# A two-helix minibinder for a GIY-YIG domain

A phenylalanine on a β-strand marks this site on a GIY-YIG domain-containing protein from Bacteroidota. Around it lie aliphatic and acidic side chains, a glycine-containing loop and, farther off, a helix bearing methionine and tyrosine. Every structure here is a computer model, and every effect on binding is predicted from such models rather than measured.

Target: MFDELEKYKENGHFFFQKGDNLKNVSKNVPDKPGVYYFLRLRKGKIDLVYIGKSGTMMQNGLFRNQLLKNRLNNKQGGMKRQFFLDLKLADEEIDAVDIYWFVTHNEQHHDLPAFVEGILLQRYFEMYGELPEWNSGF

Starting binder, 64 residues: MTMLELKIIASYLAIKMLAVLIERVIEKMKKNGPTKKTEKELKKYMKEFENQVKHFIKLLKEKQ

Folding the sequences together gives this model.
Amino acid sequence: MFDELEKYKENGHFFFQKGDNLKNVSKNVPDKPGVYYFLRLRKGKIDLVYIGKSGTMMQNGLFRNQLLKNRLNNKQGGMKRQFFLDLKLADEEIDAVDIYWFVTHNEQHHDLPAFVEGILLQRYFEMYGELPEWNSGF
Amino acid sequence: MTMLELKIIASYLAIKMLAVLIERVIEKMKKNGPTKKTEKELKKYMKEFENQVKHFIKLLKEKQ
Repeated sequence: MFDELEKYKENGHFFFQKGDNLKNVSKNVPDKPGVYYFLRLRKGKIDLVYIGKSGTMMQNGLFRNQLLKNRLNNKQGGMKRQFFLDLKLADEEIDAVDIYWFVTHNEQHHDLPAFVEGILLQRYFEMYGELPEWNSGF
Repeated sequence: MTMLELKIIASYLAIKMLAVLIERVIEKMKKNGPTKKTEKELKKYMKEFENQVKHFIKLLKEKQ
């Protein structure tokens, strides 16, 4: 979906369907700094509906504890992400969400997740003139 | 990347996701036998798959 992410070789994706346990389907996500996005499959169409990051670098150069795996299983929209996704799938008649994740800071790359997220949001805005539907702001 | 290129990628990913959902419904039917629910799901995904393949072909023609 983004040319800028092709360099990040530590990446993957997983599906979330009605009845799935988010912790289980995300079990293979590494707990490392990076970015992620959600693809919504609804009525046979894909839309990119969310762009996020995980890993805030502190002044001393260390990341906070909440990395990709933990962040994906934390909160969205003021509630546990499990519940947020359950509600969205029901309310919007969503058949599946496909979640793509990319490690941006590891042995090979030292890109700050916030910077990479900003690039992705900027590219989305250039293409669509708005932010992804499930993003509240930037 | 152009909007047309993004639409082509999105269409391709939609086809792939629908194929996975179809496989999962077929697996449920093999394990538990067909039900009204799984037959309805299979019909829905098969129709959406067909429509998206047609859309994908149209997008590829527009790129030329």

All changes are in the binder. Each variant is built on and compared with the template, meaning the best design so far.

## The first helix and the loop contact

Q: Does Val20→Ile/Gln52→Arg compromise recognition of the target?

A: Yes, predicted recognition is severely compromised. In the template, Val20 rests against target Phe15 and Gln52 hydrogen-bonds to the backbone of target Gly44. The variant cannot be placed reliably, so no new contacts explain the loss.

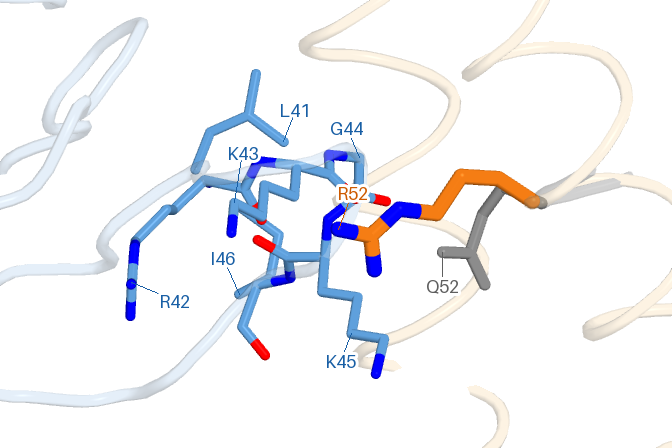
Gln52→Arg overlaid on the template's pose near target Gly44 and Lys45, with the old side chain gray, the new one orange and target residues blue. Dashes in these pictures mark polar contacts in a single prediction; the text counts only contacts that most of the models share.

Q: For Met3→Tyr/Val20→Ile, which way does binding move?

A: Predicted binding stays about level, and the template stands. Tyr3 lies against target Met127 and Tyr128 as methionine does, and Ile20 keeps the contact with target Phe15. Both positions appear to accept a larger side chain.

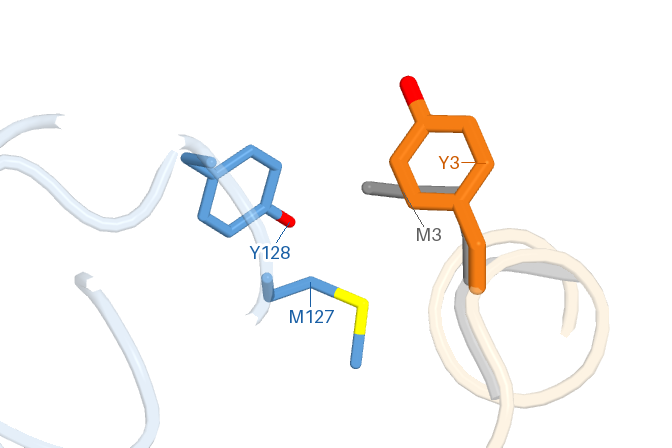
Met3→Tyr beside target Met127 and Tyr128.

Q: Does Met3→Leu/Met17→Tyr disrupt association with the target?

A: Yes, modelled association is badly disrupted, with no dependable pose. The template's Met17 nestles among target Phe15, Leu41, Ile46, Ala96 and Asp98. A rigid ring may fit there less easily than a flexible chain, though Leu3 could also contribute.

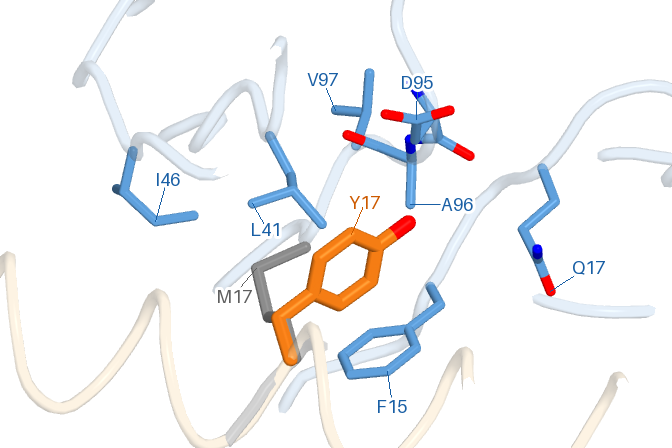
Met17→Tyr overlaid on the template's pose, near target Phe15, Leu41 and Ala96.

Q: Does Met3→Leu/Leu21→Pro compromise recognition?

A: Yes, recognition is predicted to fall steeply, and no credible complex emerges. Leu21 covers target Gln17, Leu41 and Ala96. Proline lacks both that reach and the backbone NH that a helix needs, making it a likely cause, but Leu3 is again present.

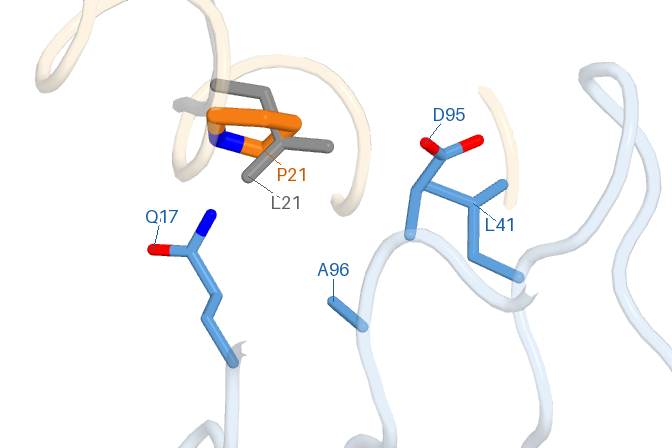
Leu21→Pro overlaid on the template's pose, near target Gln17, Leu41 and Ala96.

Q: In which direction does Leu6→Asn/Leu18→Asn shift binding?

A: Downward: computed binding deteriorates greatly. Leu6 sits against target Met1, Met127 and Tyr128, whereas Asn6 offers only a hydrogen bond to Tyr128. Leu18 covers target Leu41 and Gly44, while Asn18 merely grazes Leu41. Small polar groups seem poor substitutes on these largely nonpolar patches.

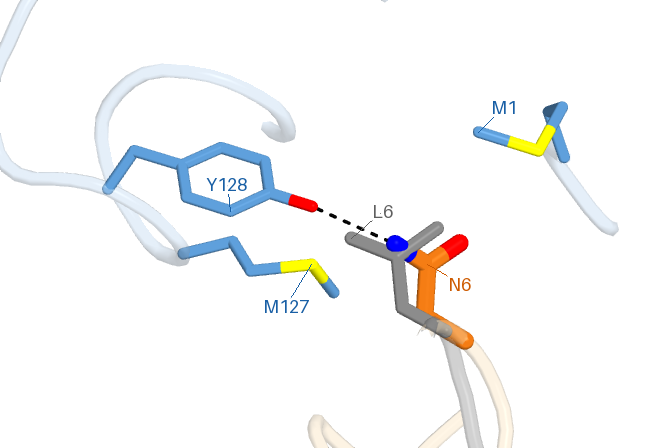
Leu6→Asn beside target Met1, Met127 and Tyr128.

## Around the target's aspartates

Q: Does Lys16→Arg/Glu48→Tyr disrupt association?

A: No, association is predicted to be promoted, and this variant becomes the template. Lys16 has no steady partner, but Arg16 hydrogen-bonds to target Tyr100. Tyr48 keeps glutamate's contacts with target Lys43 and Gly44 while removing a negative charge near target Asp95. The new bond, the relieved repulsion or both could account for the gain.

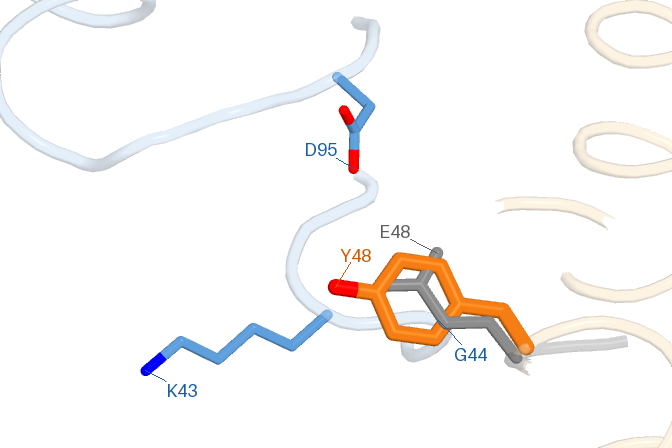
Glu48→Tyr beside target Lys43, Gly44 and Asp95.

Q: Does Arg16→Met/Tyr48→Leu compromise recognition?

A: Yes, modelled recognition suffers heavily, and the binder finds no reliable position. Methionine cannot reproduce arginine's hydrogen bond to target Tyr100, and leucine offers the target's Lys43–Gly44 loop less surface than tyrosine. Either loss may matter.

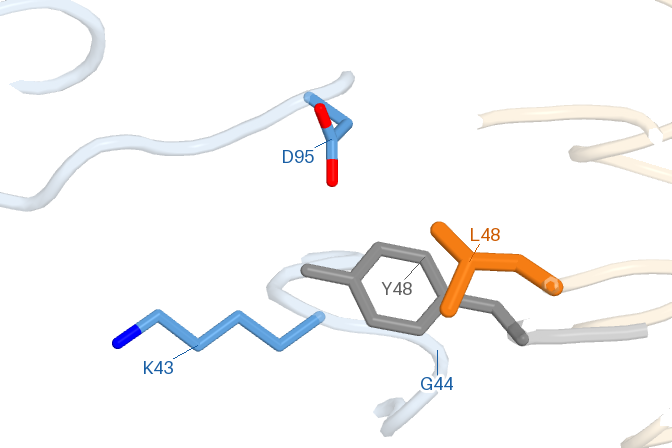
Tyr48→Leu overlaid on the template's pose, near target Lys43, Gly44 and Asp95.

Q: For Ala10→Lys/Gln52→Arg, which way does binding move?

A: There is no clear direction in predicted binding, so the template stays. Lys10 keeps alanine's contact with target Ile46, reaches target Met1 and forms a salt bridge with target Asp47. Arg52 retains the backbone bond to target Gly44 but brings positive charge near target Lys45. Attraction and repulsion may cancel.

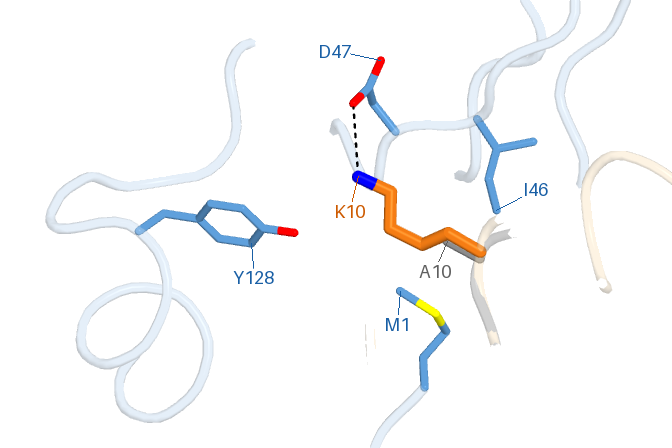
Ala10→Lys beside target Met1, Ile46, Asp47 and Tyr128.

Q: Does Ala10→Lys/Met17→Asp disrupt association?

A: No, computed association improves, and both changes enter the template. Lys10 trades alanine's contact with target Ile46 for a salt bridge to target Asp47 and a hydrogen bond to target Tyr128. Asp17 still touches target Phe15 but gives up target Leu41 and Ala96, and it sits near the like charge of target Asp98. That looks unfavorable, yet binder Arg16 now pairs with Asp98. The new polar links may outweigh the cost, though neither change is tested alone.

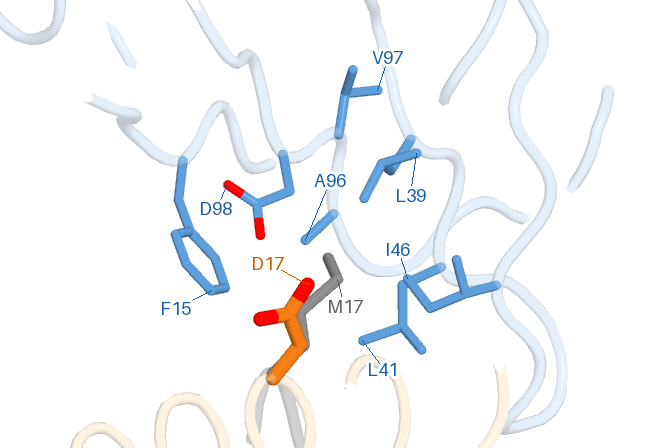
Met17→Asp beside target Phe15, Leu41, Ala96 and Asp98.

Q: Does Lys10→Gln/Arg24→Tyr compromise recognition?

A: Yes, a large loss of recognition is predicted. Gln10 only leans on target Tyr128, without lysine's hydrogen bond or its salt bridge to target Asp47. Tyr24 keeps arginine's contact with target Phe15 but loses the hydrogen bond to target Gln17. Touching the surface apparently does not replace these polar links.

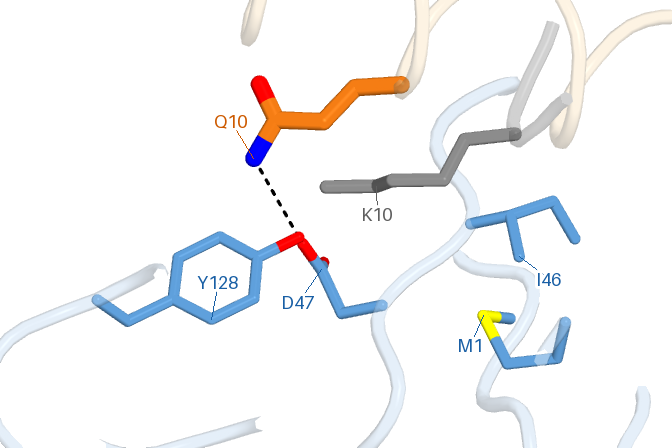
Lys10→Gln beside target Asp47 and Tyr128.

## The strand face and its borders

Q: In which direction does Leu13→His/Asp17→Met shift binding?

A: Downward: modelled binding deteriorates. Leu13 only brushes target Met1, Leu39, Ile46 and Tyr100, while His13 settles against them and hydrogen-bonds to Tyr100. Met17 regains target Leu41 and Ala96. However, binder Lys10 loses its bond to target Tyr128, and binder Ala14 leaves target Lys45 and Ile46. Fuller packing in one place may unseat the helix elsewhere.

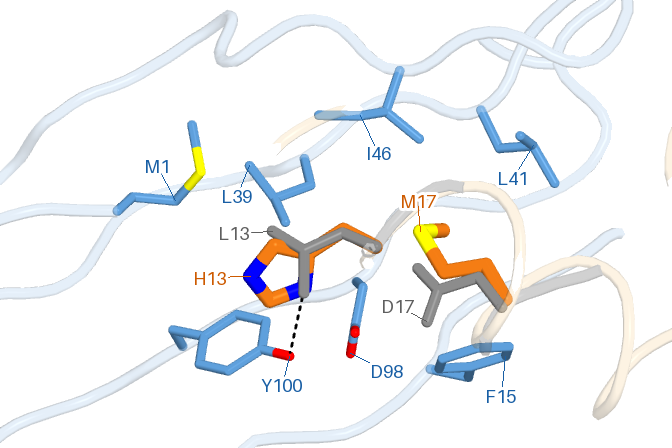
Leu13→His/Asp17→Met among target Phe15, Leu39, Leu41 and Tyr100.

Q: Does Arg16→Gln/Lys44→Arg disrupt association?

A: Yes, predicted association is strongly disrupted, and the binder adopts a different pose. Gln16 holds nothing steadily, forfeiting arginine's links to target Asp98 and Tyr100. Binder position 44 leaves its salt bridge with target Asp95 for target Phe15, Gln17 and Leu41. Since Arg44 preserves the charge, losing Arg16 is the more plausible trigger.

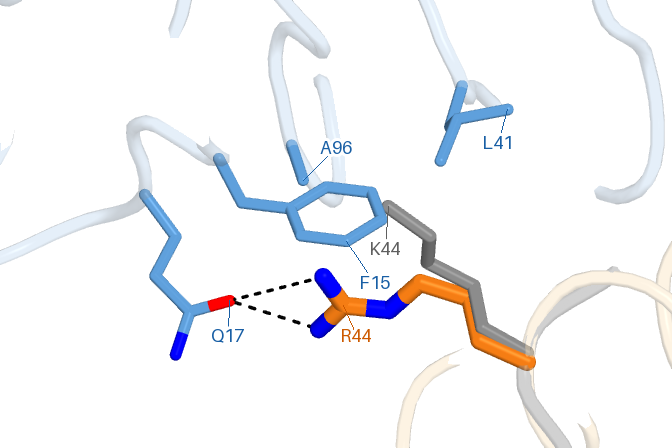
Lys44→Arg near target Phe15, Gln17 and Leu41, with the template overlaid on the variant's pose.

Q: Does Leu21→Phe/Gln52→Val compromise recognition?

A: Yes, computed recognition drops sharply, leaving no trustworthy pose. Leu21 fits among target Phe15, Gln17, Leu41 and Ala96, where a ring may be too bulky. Valine also has no side-chain donor to replace glutamine's bond to the backbone of target Gly44.

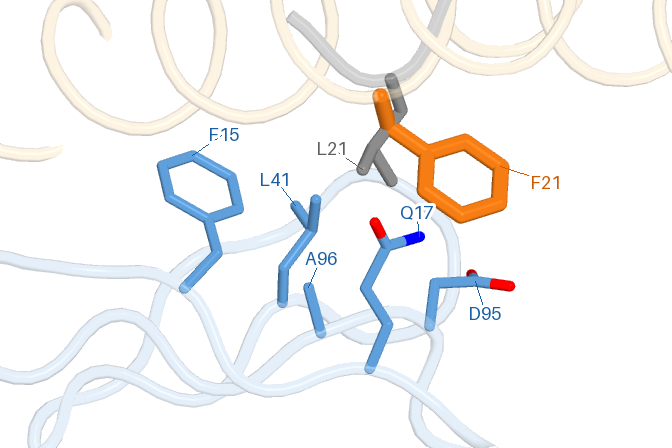
Leu21→Phe overlaid on the template's pose, near target Phe15, Leu41 and Ala96.

Q: For Arg16→Val/Asp17→Glu, which way does binding move?

A: Downward: binding is expected to weaken greatly, and the pose shifts. Val16 finds no lasting partner in place of target Asp98 and Tyr100. Position 17 leaves target Phe15 and Asp98, with the glutamate instead touching target Met1 and bonding to its backbone. Without arginine beside it, an acid may be hard to hold near Asp98.

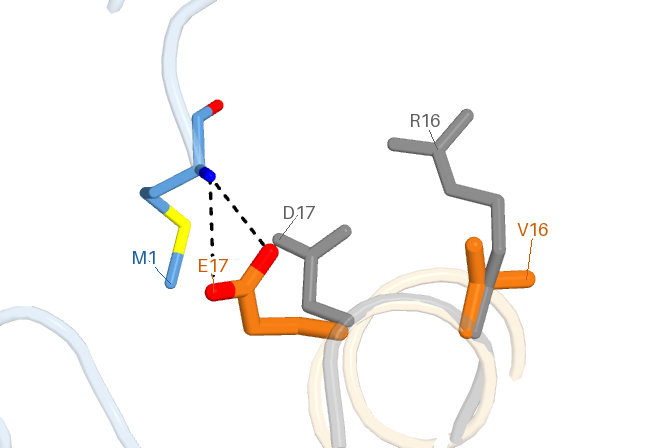
Arg16→Val/Asp17→Glu with target Met1, the template overlaid on the variant's pose.

Q: Does Asp17→Phe/Arg24→Ile disrupt association?

A: Yes, modelled association is much weaker. Phe17 adds target Leu41, Ile46 and Ala96 to aspartate's contacts, but binder Arg16 loses its salt bridge to target Asp98. Ile24 leaves target Phe15 and scarcely reaches target Gln17, arginine's hydrogen-bond partner. The extra nonpolar contact does not appear to repay these losses.

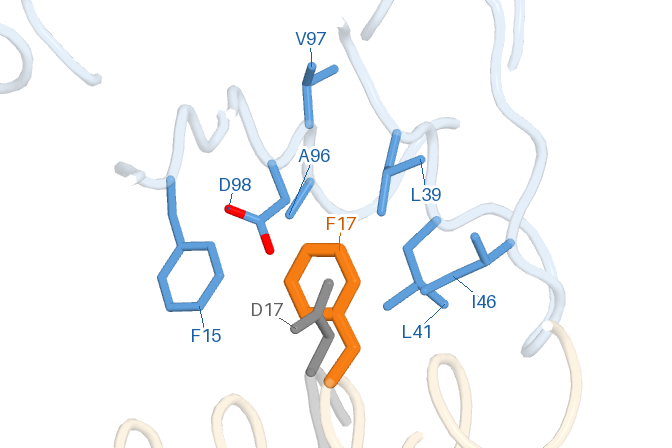
Asp17→Phe among target Phe15, Leu41, Ile46 and Asp98.

## The target's glycine loop

Q: Does Leu18→Phe/Arg24→Met compromise recognition?

A: Yes, predicted recognition is compromised. Phe18 meets target Leu41 and Gly44 just as leucine does, and Met24 keeps target Phe15 but drops the hydrogen bond to target Gln17. Binder Lys10 also loses its bond to target Tyr128, and binder Arg16 its bridge to target Asp98, suggesting that the disturbance spreads along the helix.

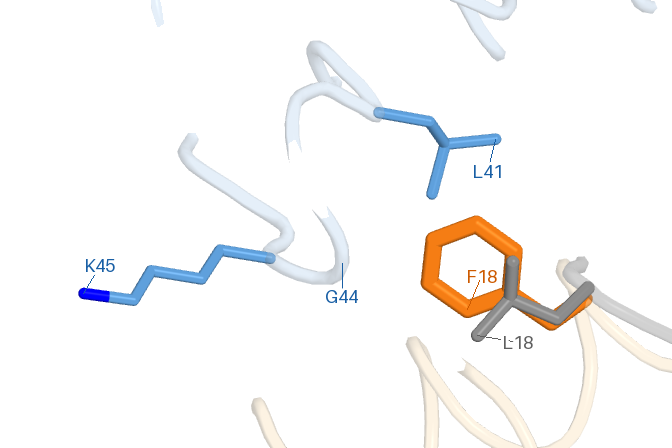
Leu18→Phe beside target Leu41, Gly44 and Lys45.

Q: In which direction does Tyr48→Glu/Gln52→Arg shift binding?

A: Downward: computed binding deteriorates severely, with no convincing pose. Glu48 replaces the ring against target Lys43 and Gly44 and would restore negative charge near target Asp95. Arg52, replacing the glutamine bonded to Gly44, could sit near target Lys45. Each change is compatible with a bound pose in an earlier design, so these repulsions are only a tentative explanation.

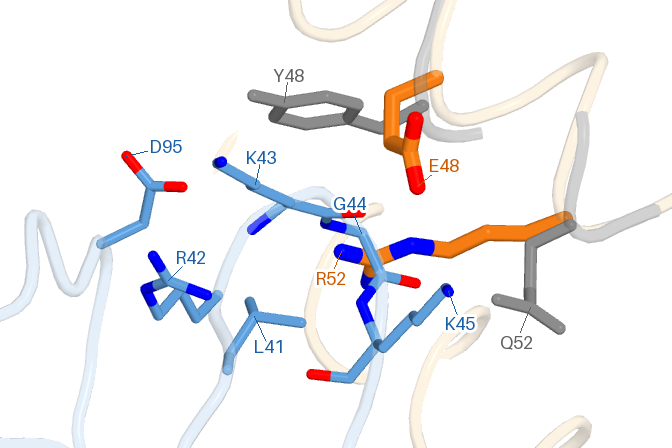
Tyr48→Glu/Gln52→Arg overlaid on the template's pose, near target Lys43, Gly44, Lys45 and Asp95.

## The whole interface

The best design carries Ala10→Lys/Lys16→Arg/Met17→Asp/Glu48→Tyr. Its interface is confidently modelled, and it is predicted to bind far better than the starting binder.

Final binder: MTMLELKIIKSYLAIRDLAVLIERVIEKMKKNGPTKKTEKELKKYMKYFENQVKHFIKLLKEKQ

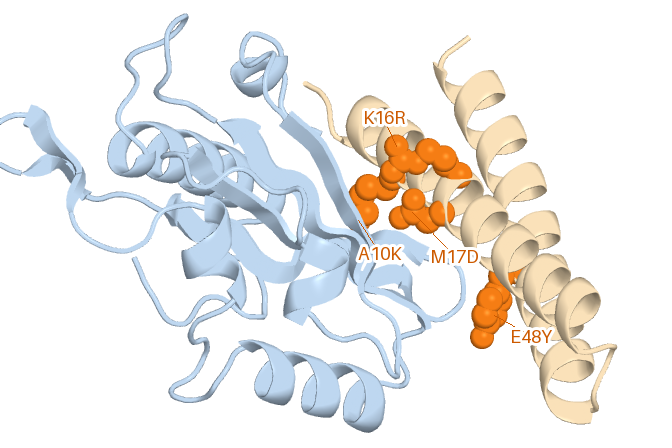
The final complex, target pale blue and binder pale orange, with side chains that differ from the start as orange spheres.

Because the changes come in pairs, preferences at single positions are inferences. The predictions favor nonpolar packing bordered by long polar side chains. Leucines at binder positions 6, 18 and 21 cover the target's Met127–Tyr128 patch, Leu41 and Ala96, while valine or isoleucine at 20 meets target Phe15.

Binder Lys10, Arg16 and Lys44 pair with target Asp47, Asp98 and Asp95, respectively, and binder Arg24 bonds to target Gln17. Every variant that replaces Arg16 or Arg24 fares worse. Along the target's Lys43–Gly44 loop, the models favor tyrosine at binder position 48 and glutamine at 52. At 17 they favor aspartate, in the company of Lys10 and Arg16.

The predictions argue against proline within the first helix, rings at binder positions 17 and 21, small polar replacements for the leucines, and added packing that costs the surrounding salt bridges and hydrogen bonds.